The surface that the antibody covered on the translation elongation factor-like protein was made mostly of loops. One stretch displayed a histidine between two glutamates, flanked by isoleucines, and a neighbouring stretch offered a lysine and another isoleucine.

The target had this sequence: MANTKLGTITHYYDKIGVGVVDVLAPIKVGDKVKITGSNEFEQEITSMQIEHENIDTAKKGDQVGLKIDQSVKEGDELYKIK

The starting binder was an antibody Fv: VH: QVQLQQSGADLVRPGASVKLSCTASGFTIIKSYIHWVKQRPEQGLEWIGRIRPSDGDTKYAPKFQDKATLTADTSSNTAYLQLSSLTSEDTAVYYCGRGGAFSSWGQGTTLTVSS VL: DIVMTQSQKLMSTSVGDRVSITCKASQIVGYDLAWYQQKPGQSPKPLIYLAFIRHTGVPDRFTGSGSGTDFTLTINNVQSDDLADYFCLQYNNKPKTFGAGTKLELK

Predicted structure:
Amino acid sequence: MANTKLGTITHYYDKIGVGVVDVLAPIKVGDKVKITGSNEFEQEITSMQIEHENIDTAKKGDQVGLKIDQSVKEGDELYKIK
Amino acid sequence: QVQLQQSGADLVRPGASVKLSCTASGFTIIKSYIHWVKQRPEQGLEWIGRIRPSDGDTKYAPKFQDKATLTADTSSNTAYLQLSSLTSEDTAVYYCGRGGAFSSWGQGTTLTVSS
Amino acid sequence: DIVMTQSQKLMSTSVGDRVSITCKASQIVGYDLAWYQQKPGQSPKPLIYLAFIRHTGVPDRFTGSGSGTDFTLTINNVQSDDLADYFCLQYNNKPKTFGAGTKLELK
Repeated sequence: MANTKLGTITHYYDKIGVGVVDVLAPIKVGDKVKITGSNEFEQEITSMQIEHENIDTAKKGDQVGLKIDQSVKEGDELYKIK
Repeated sequence: QVQLQQSGADLVRPGASVKLSCTASGFTIIKSYIHWVKQRPEQGLEWIGRIRPSDGDTKYAPKFQDKATLTADTSSNTAYLQLSSLTSEDTAVYYCGRGGAFSSWGQGTTLTVSS
Repeated sequence: DIVMTQSQKLMSTSVGDRVSITCKASQIVGYDLAWYQQKPGQSPKPLIYLAFIRHTGVPDRFTGSGSGTDFTLTINNVQSDDLADYFCLQYNNKPKTFGAGTKLELK
């Protein structure tokens, strides 16, 4: 019923559209997600980085940089929709 | 603070193998990615590959796929670059670095391959 | 592989001048571009990451700009201590690739 919570945004670099996310469940490039909180929208995860290293998958406990399609704020949440 | 200490200069014969080390202080490599670069005056800087020490996952530049082997020992906080079947083309300075944008660099290890 | 081109191999300048060093990628790399300073016999020193963000301790007279394929490192008020090689790195795609460098020297 409820979508899986993937993580929480802890910082947003608005000039480049990158959100830093504390990962709570696995995220893969290609996943479709819903972001909720200060804004609400859906997007595909097109890239992820840990320490400026492009990665294909993130695990619980990772802190990743994600390309975020619209403005977000600290505390906004990501949910898996596929 | 954050430092990457590399092993000392090495002189080796063609055909041999060598294992270069990179020991971190000020952070734990298990939470990071360690990258390696080769530098030669005429060829510049070339990315060799990287390792994720937490699970040993590696990626290599195609040019180094059959030349380099990356390993890590999280208990000693040390990453390793092994180079096999050495030739004069392997004579270079080798650097390790933290993260994909090399936020920290080791001091470099000079490898000389000479008959 | 993404080719990183620094069109000027050598640049001569004077103390107090403004210098711009360019780096062009053969494919779009977004903001995944870094700049380094290297002096003879030393390891590279990080200057800029994400095309425009300075590393800790880097003076604000060093600025990075650009995105996509065209990038510039600008050094304002050049000092004698700025004599070095400067090179870029794209870290968007593997293999990661470096520019060949631009040597900065004083006239």

All structures and effects on binding described here were computed, and none was checked by experiment. Residues are numbered sequentially along each chain.

At the outset, target E51 formed a salt bridge with heavy-chain R98 and hydrogen bonds with heavy-chain S32 and the backbone of heavy-chain G100. Target H52 lay among heavy-chain A101 and light-chain Y49, L50 and Y91. Target E53 paired with the positive charges of heavy-chain R50 and light-chain K94 and K96. This design was the initial reference, the best design so far against which a candidate was judged.

The candidate carrying heavy-chain Y33G and A101V was predicted to be a worse binder of the target than the reference. The tyrosine, in CDR-H1, had rested against target I50, E53 and I55, and the alanine, in CDR-H3, against target H52. No reliable pose emerged, so lost aromatic packing and crowding by valine were only possible explanations.

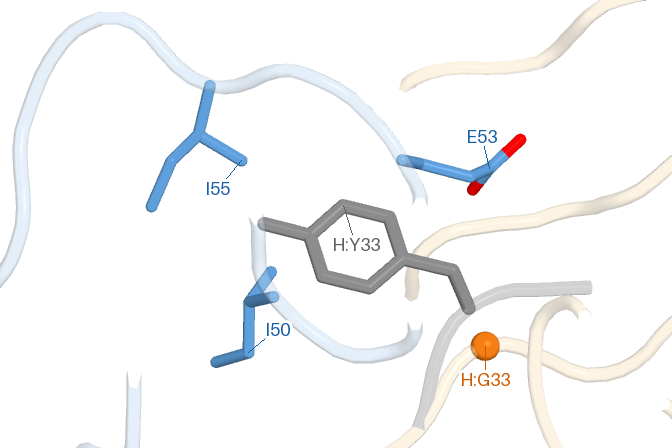
Heavy-chain Y33G is shown near target I50, E53 and I55, with the old side chain gray, the new residue orange and the target residues blue. Dashes in these pictures mark polar contacts in a single prediction; a bond that most other predictions lack is treated as absent in the text.

Combining heavy-chain S32R with light-chain Y91P was expected to hurt binding. The serine had hydrogen-bonded to target E51, and the CDR-L3 tyrosine had leaned on target H52. The candidate could not be placed with confidence. Arginine may have been too long for the serine's site, or proline may have distorted its loop.

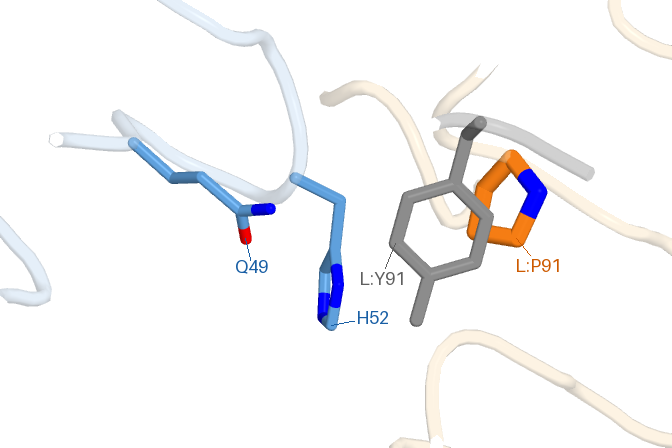
Light-chain Y91P is shown with target Q49 and H52.

The model suggested that light-chain Y91N and K96R left affinity lower than before. These CDR-L3 positions had supplied packing against target H52 and a salt bridge to target E53, respectively. Arginine preserved the positive charge, but with the binding geometry uncertain, there was no telling whether the bridge survived.

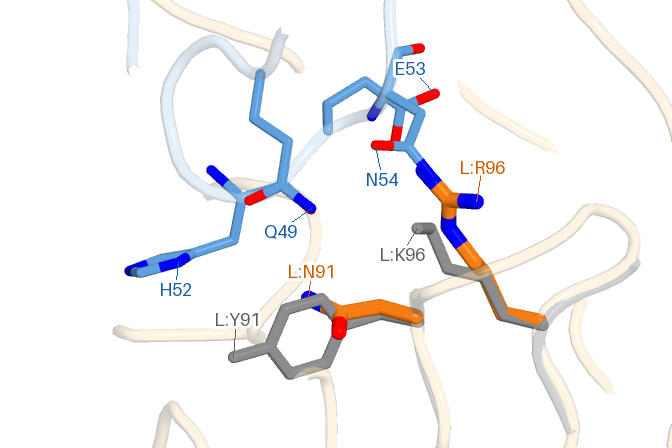
Light-chain K96R and Y91N are laid onto the earlier design's pose, beside target Q49, H52, E53 and N54.

Light-chain Y49L and Y91P left the antibody a weaker binder in the prediction. Both tyrosines, the former in the framework, had bordered target H52. Removing them together plausibly stripped the histidine of its aromatic surroundings, although no dependable structure was available to show this.

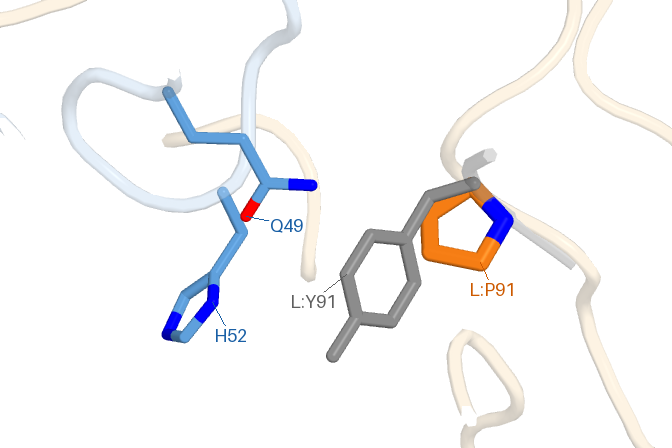
Light-chain Y91P is superimposed on the earlier design's pose, near target Q49 and H52.

For light-chain F52Y and Y91T, the computed call was that binding stayed about flat, and the reference was retained. In CDR-L2, the new tyrosine covered target K15 and I16 as phenylalanine had, while the threonine only grazed target H52. The ring at light-chain position 91 thus seemed dispensable here, unless the other substitution offset its loss.

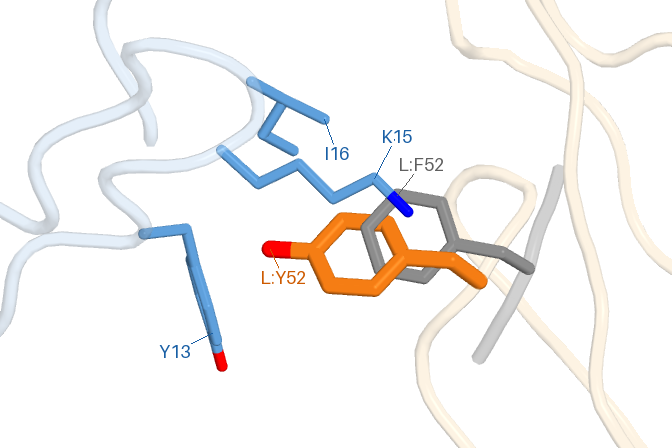
Light-chain F52Y appears with target Y13, K15 and I16.

Against this target, the heavy-chain H35R and light-chain K96P candidate was modelled as a poorer binder than the reference. Both original residues had held target E53, the histidine by a hydrogen bond and the lysine by a salt bridge. The new contacts were unresolved, but a charge added on one chain apparently could not make up for disturbing that arrangement.

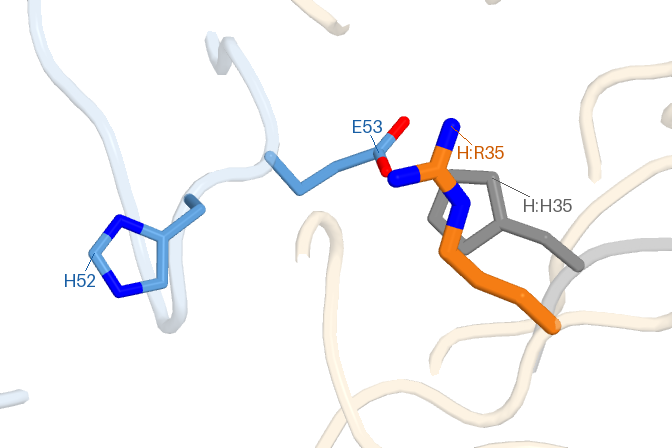
Heavy-chain H35R is drawn beside target H52 and E53.

The light-chain Y31K and F52I substitutions were predicted to impair binding. The CDR-L1 tyrosine had lain against target I16, and the phenylalanine against target K15 and I16. Losing both rings may have uncovered this nonpolar patch, though the candidate yielded no trustworthy pose.

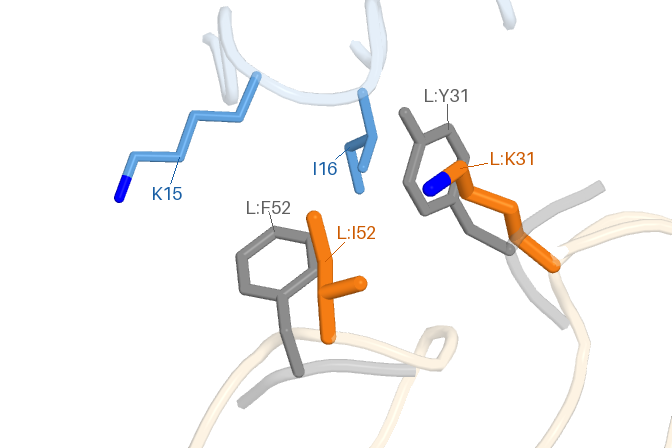
Light-chain F52I and Y31K are shown with target K15 and I16.

The model indicated that heavy-chain S32T and G99V left affinity far lower than before. The serine had hydrogen-bonded to target E51, which the CDR-H3 glycine scarcely reached. No convincing complex resulted. Branched side chains may have crowded the glutamate, or the loop may have needed backbone angles that glycine adopts most easily.

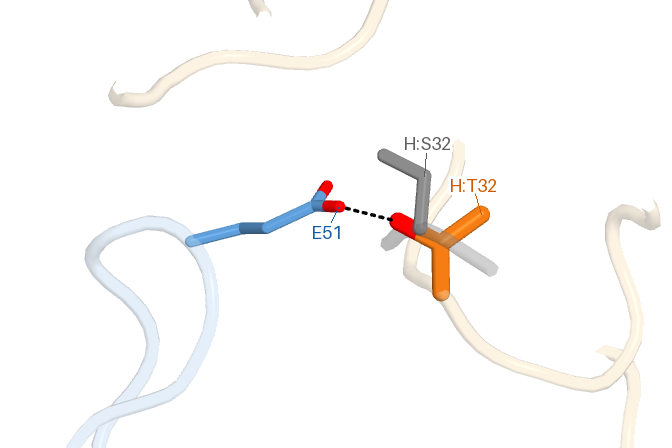
Heavy-chain S32T is shown next to target E51.

Light-chain D32N and N92K left the antibody a roughly equal binder by prediction and were not carried forward. Asparagine kept the aspartate's hydrogen bond to target Q49, suggesting that this contact needed no charge. The lysine retained the backbone hydrogen bond to target N54, a kind of contact that can outlast a change of side chain.

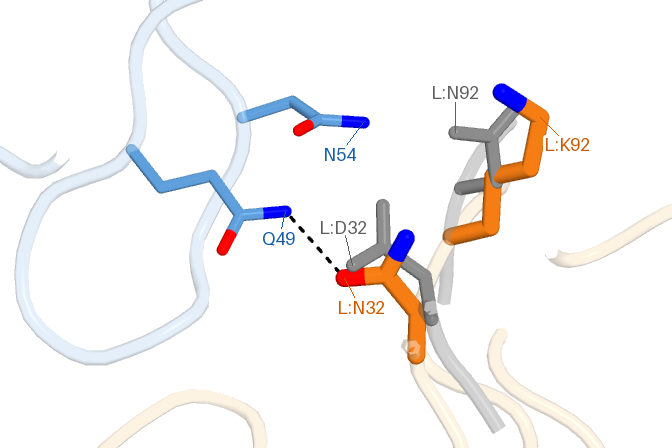
Light-chain D32N and N92K appear alongside target Q49 and N54.

The call for heavy-chain G99A and A101R was that predicted binding went down, so the starting design remained the reference. These small CDR-H3 residues had brushed target E51 and packed against target H52, respectively. Their replacements could not be located reliably, but the result again suggested that this loop had little spare room.

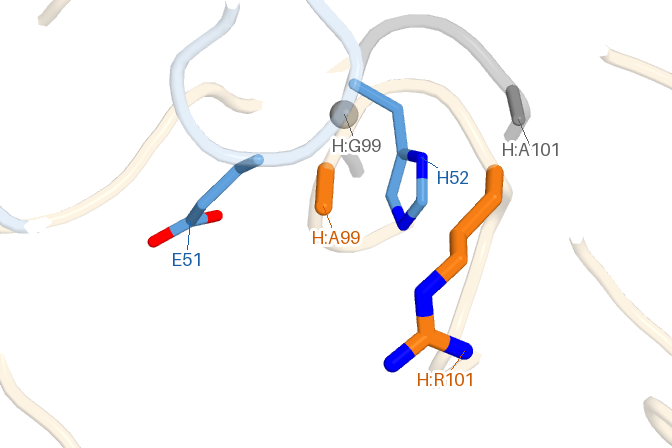
Heavy-chain A101R and G99A are drawn with target E51 and H52.

The heavy-chain Y33F and S54G candidate was predicted to be a better binder than the reference, and took its place. Phenylalanine still packed against target I50 and E53, though no longer against I55, so the hydroxyl appeared unnecessary. In CDR-H2, glycine gave up the serine's marginal contact with target K59, and nearby heavy-chain R52 gained a salt bridge to target D62. A more pliable loop may have allowed that pairing, but neither substitution was tested alone.

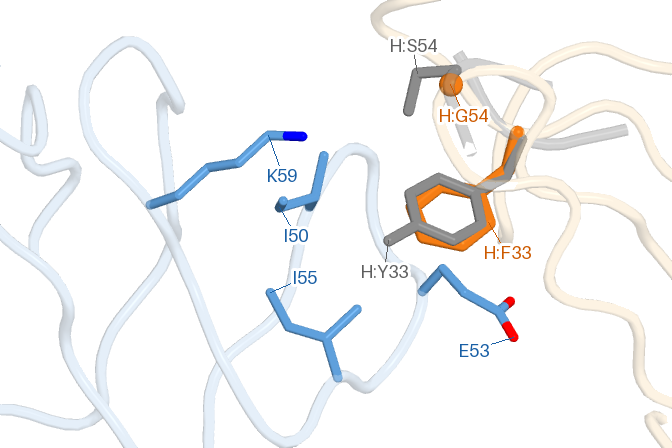
Heavy-chain Y33F and S54G are shown with target I50, E53, I55 and K59.

Introducing heavy-chain G54R and light-chain I53Y was computed to help binding, and both entered the reference. The arginine bridged to target D62 in place of heavy-chain R52, despite lying near the like charge of target K59. The CDR-L2 tyrosine kept the isoleucine's contact with target Y13, and also packed against target K15 and hydrogen-bonded to its backbone.

Elsewhere, hydrogen bonds appeared from light-chain Y49 to target Y13 and, through the backbone, from heavy-chain F33 to target E51, while that from light-chain D32 to target Q49 disappeared. The longer reach of either new side chain could have contributed to the gain.

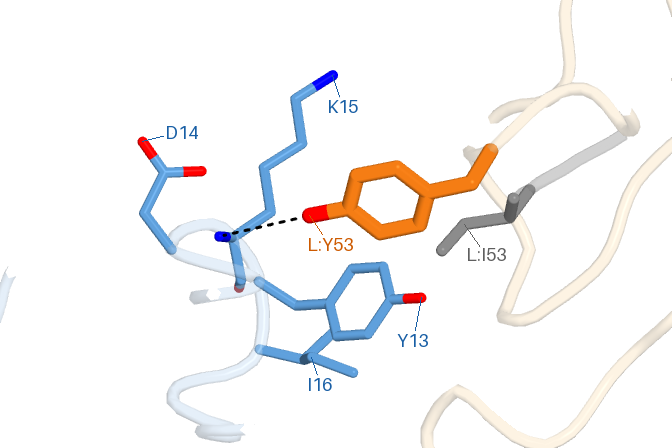
Light-chain I53Y is drawn with target Y13, D14, K15 and I16.

The model suggested that heavy-chain F33D and R50G left affinity far below that of the reference. Aspartate replaced a ring that by then covered target I50, E53 and I55, and set a negative charge beside that glutamate. Glycine removed the arginine's salt bridge to the same residue. Repulsion probably compounded the loss of packing and charge pairing.

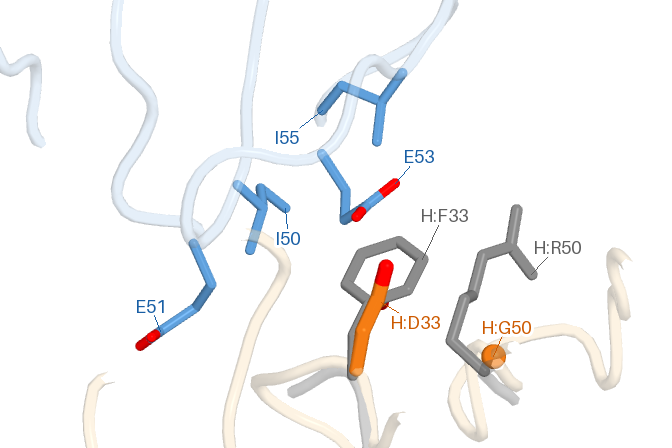
Heavy-chain F33D and R50G appear with target I50, E51, E53 and I55.

Heavy-chain I34L and light-chain F52L left the antibody about as good a binder in the model, and the reference stood. The heavy-chain position made no lasting target contact with either side chain. Light-chain L52 kept target K15 but released target I16, which light-chain Y53 picked up. Hydrogen bonds to target Q49 and N54 were gained and a backbone bond to target E51 was lost, so the shifts may have balanced.

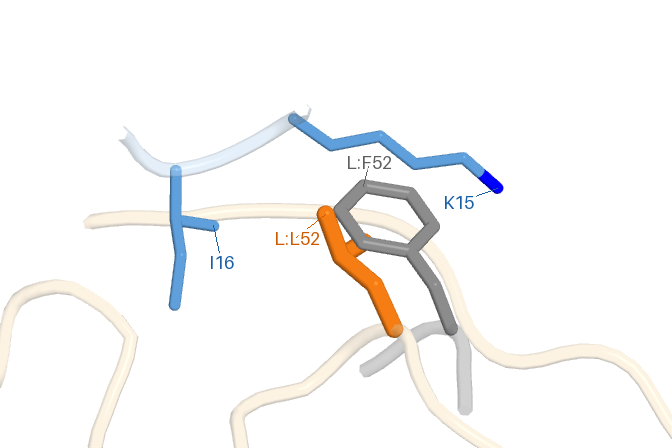
Light-chain F52L is shown beside target K15 and I16.

For heavy-chain S32I and R98D, the prediction was that binding fell steeply. Isoleucine could not reproduce the serine's hydrogen bond and hardly met target E51, while aspartate confronted that glutamate with a like charge where arginine had formed a salt bridge. Heavy-chain F33 also lost its backbone bond to it. The carboxylate had evidently exchanged complementary partners for unsuitable ones.

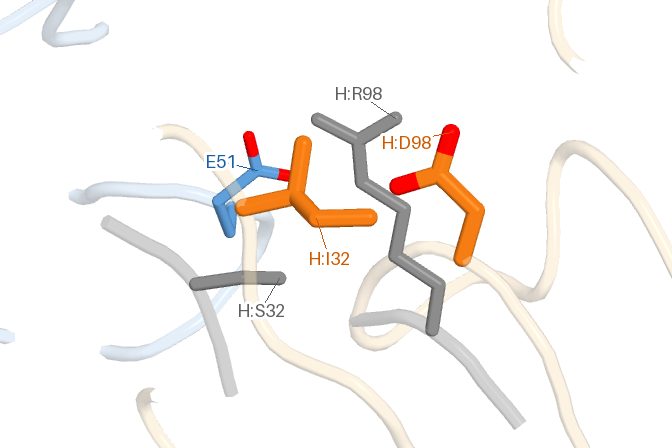
Heavy-chain R98D and S32I are drawn with target E51.

The candidate with heavy-chain D55N and light-chain F52L was modelled as a better binder of the target and became the reference. Neither aspartate nor asparagine at this CDR-H2 position touched the target steadily. The leucine again kept target K15 and lost target I16, and light-chain Y53 ceased packing against target K15. These contacts did not explain the gain. The earlier neutral result involving light-chain F52L pointed tentatively to heavy-chain D55N, perhaps because it removed a negative charge from a binder facing an acidic surface.

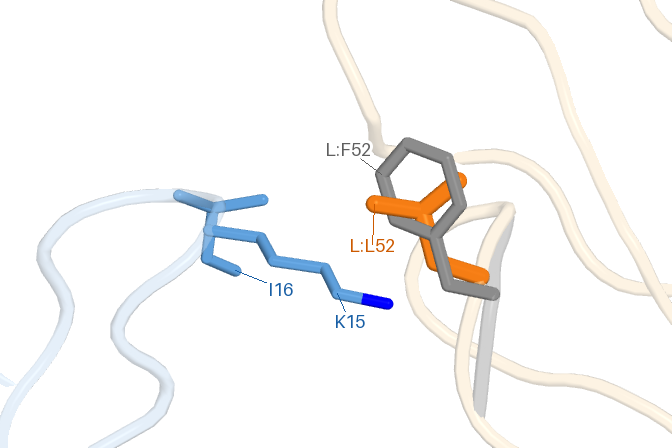
Light-chain F52L appears with target K15 and I16.

The heavy-chain R54K and R98H substitutions were expected to hurt binding severely. Lysine, although still positive, lost the salt bridge to target D62 and only skimmed that residue and target K59. Histidine offered target E51 a hydrogen bond in place of packing and a salt bridge. Arginine's reach and broad charged tip probably mattered at one or both sites.

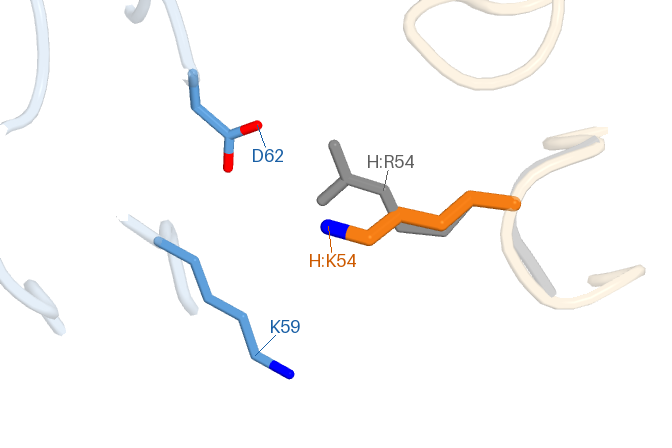
Heavy-chain R54K is shown near target K59 and D62.

Light-chain Y53E and Y91Q left the antibody a weaker predicted binder and were set aside. Glutamate still lay against target Y13, but without an aromatic face, and glutamine made only glancing contact with target H52. Because threonine had loosened the same histidine contact with no net cost, the glutamate was a reasonable suspect, though its effect was not isolated.

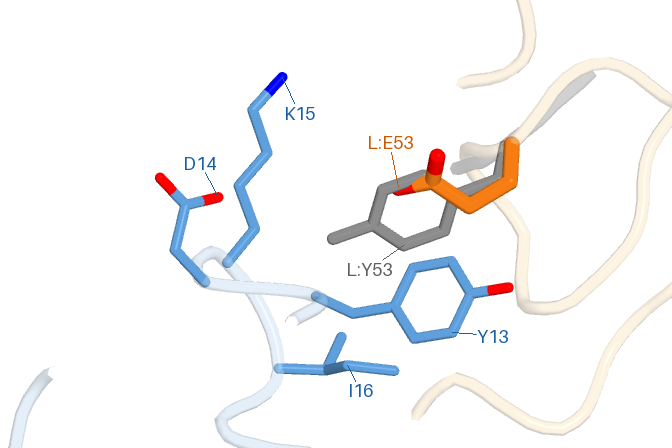
Light-chain Y53E is drawn beside target Y13, D14, K15 and I16.

The best design overall carried heavy-chain Y33F, S54R (by way of glycine) and D55N, together with light-chain F52L and I53Y. It was predicted to bind far better than the starting antibody, with moderate confidence in the modelled interface.

Its sequence was: VH: QVQLQQSGADLVRPGASVKLSCTASGFTIIKSFIHWVKQRPEQGLEWIGRIRPRNGDTKYAPKFQDKATLTADTSSNTAYLQLSSLTSEDTAVYYCGRGGAFSSWGQGTTLTVSS VL: DIVMTQSQKLMSTSVGDRVSITCKASQIVGYDLAWYQQKPGQSPKPLIYLALYRHTGVPDRFTGSGSGTDFTLTINNVQSDDLADYFCLQYNNKPKTFGAGTKLELK

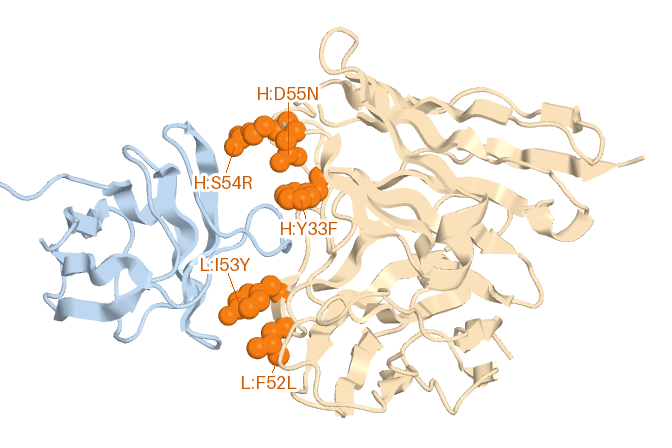
The whole final complex is shown with the target pale blue, the binder pale orange and the side chains that differ from the start as orange spheres.

Taken together, the predictions favored positive charges and hydrogen-bond donors opposite the target's carboxylates: heavy-chain R98 and S32 for target E51, heavy-chain H35 and R50 with light-chain K94 and K96 for target E53, and heavy-chain R54 for target D62. Around these, they favored phenylalanine at heavy-chain position 33, over target I50, E53 and I55, and tyrosine at light-chain position 53, against target Y13. Small residues suited heavy-chain positions 99 to 101, beside target E51 and H52, and neutral asparagine appeared useful at heavy-chain position 55. Light-chain Y31 and Y91 remained against target I16 and H52, respectively, while light-chain position 52 accommodated either a ring or leucine beside target K15.

The predictions disfavored acidic side chains facing the target's glutamates, shorter replacements for the bridging arginines, added bulk at heavy-chain position 32 or in CDR-H3, proline in CDR-L3, and the removal of neighbouring aromatic rings together. Since the substitutions came in pairs, these preferences were better supported as a pattern than as rules for any single position.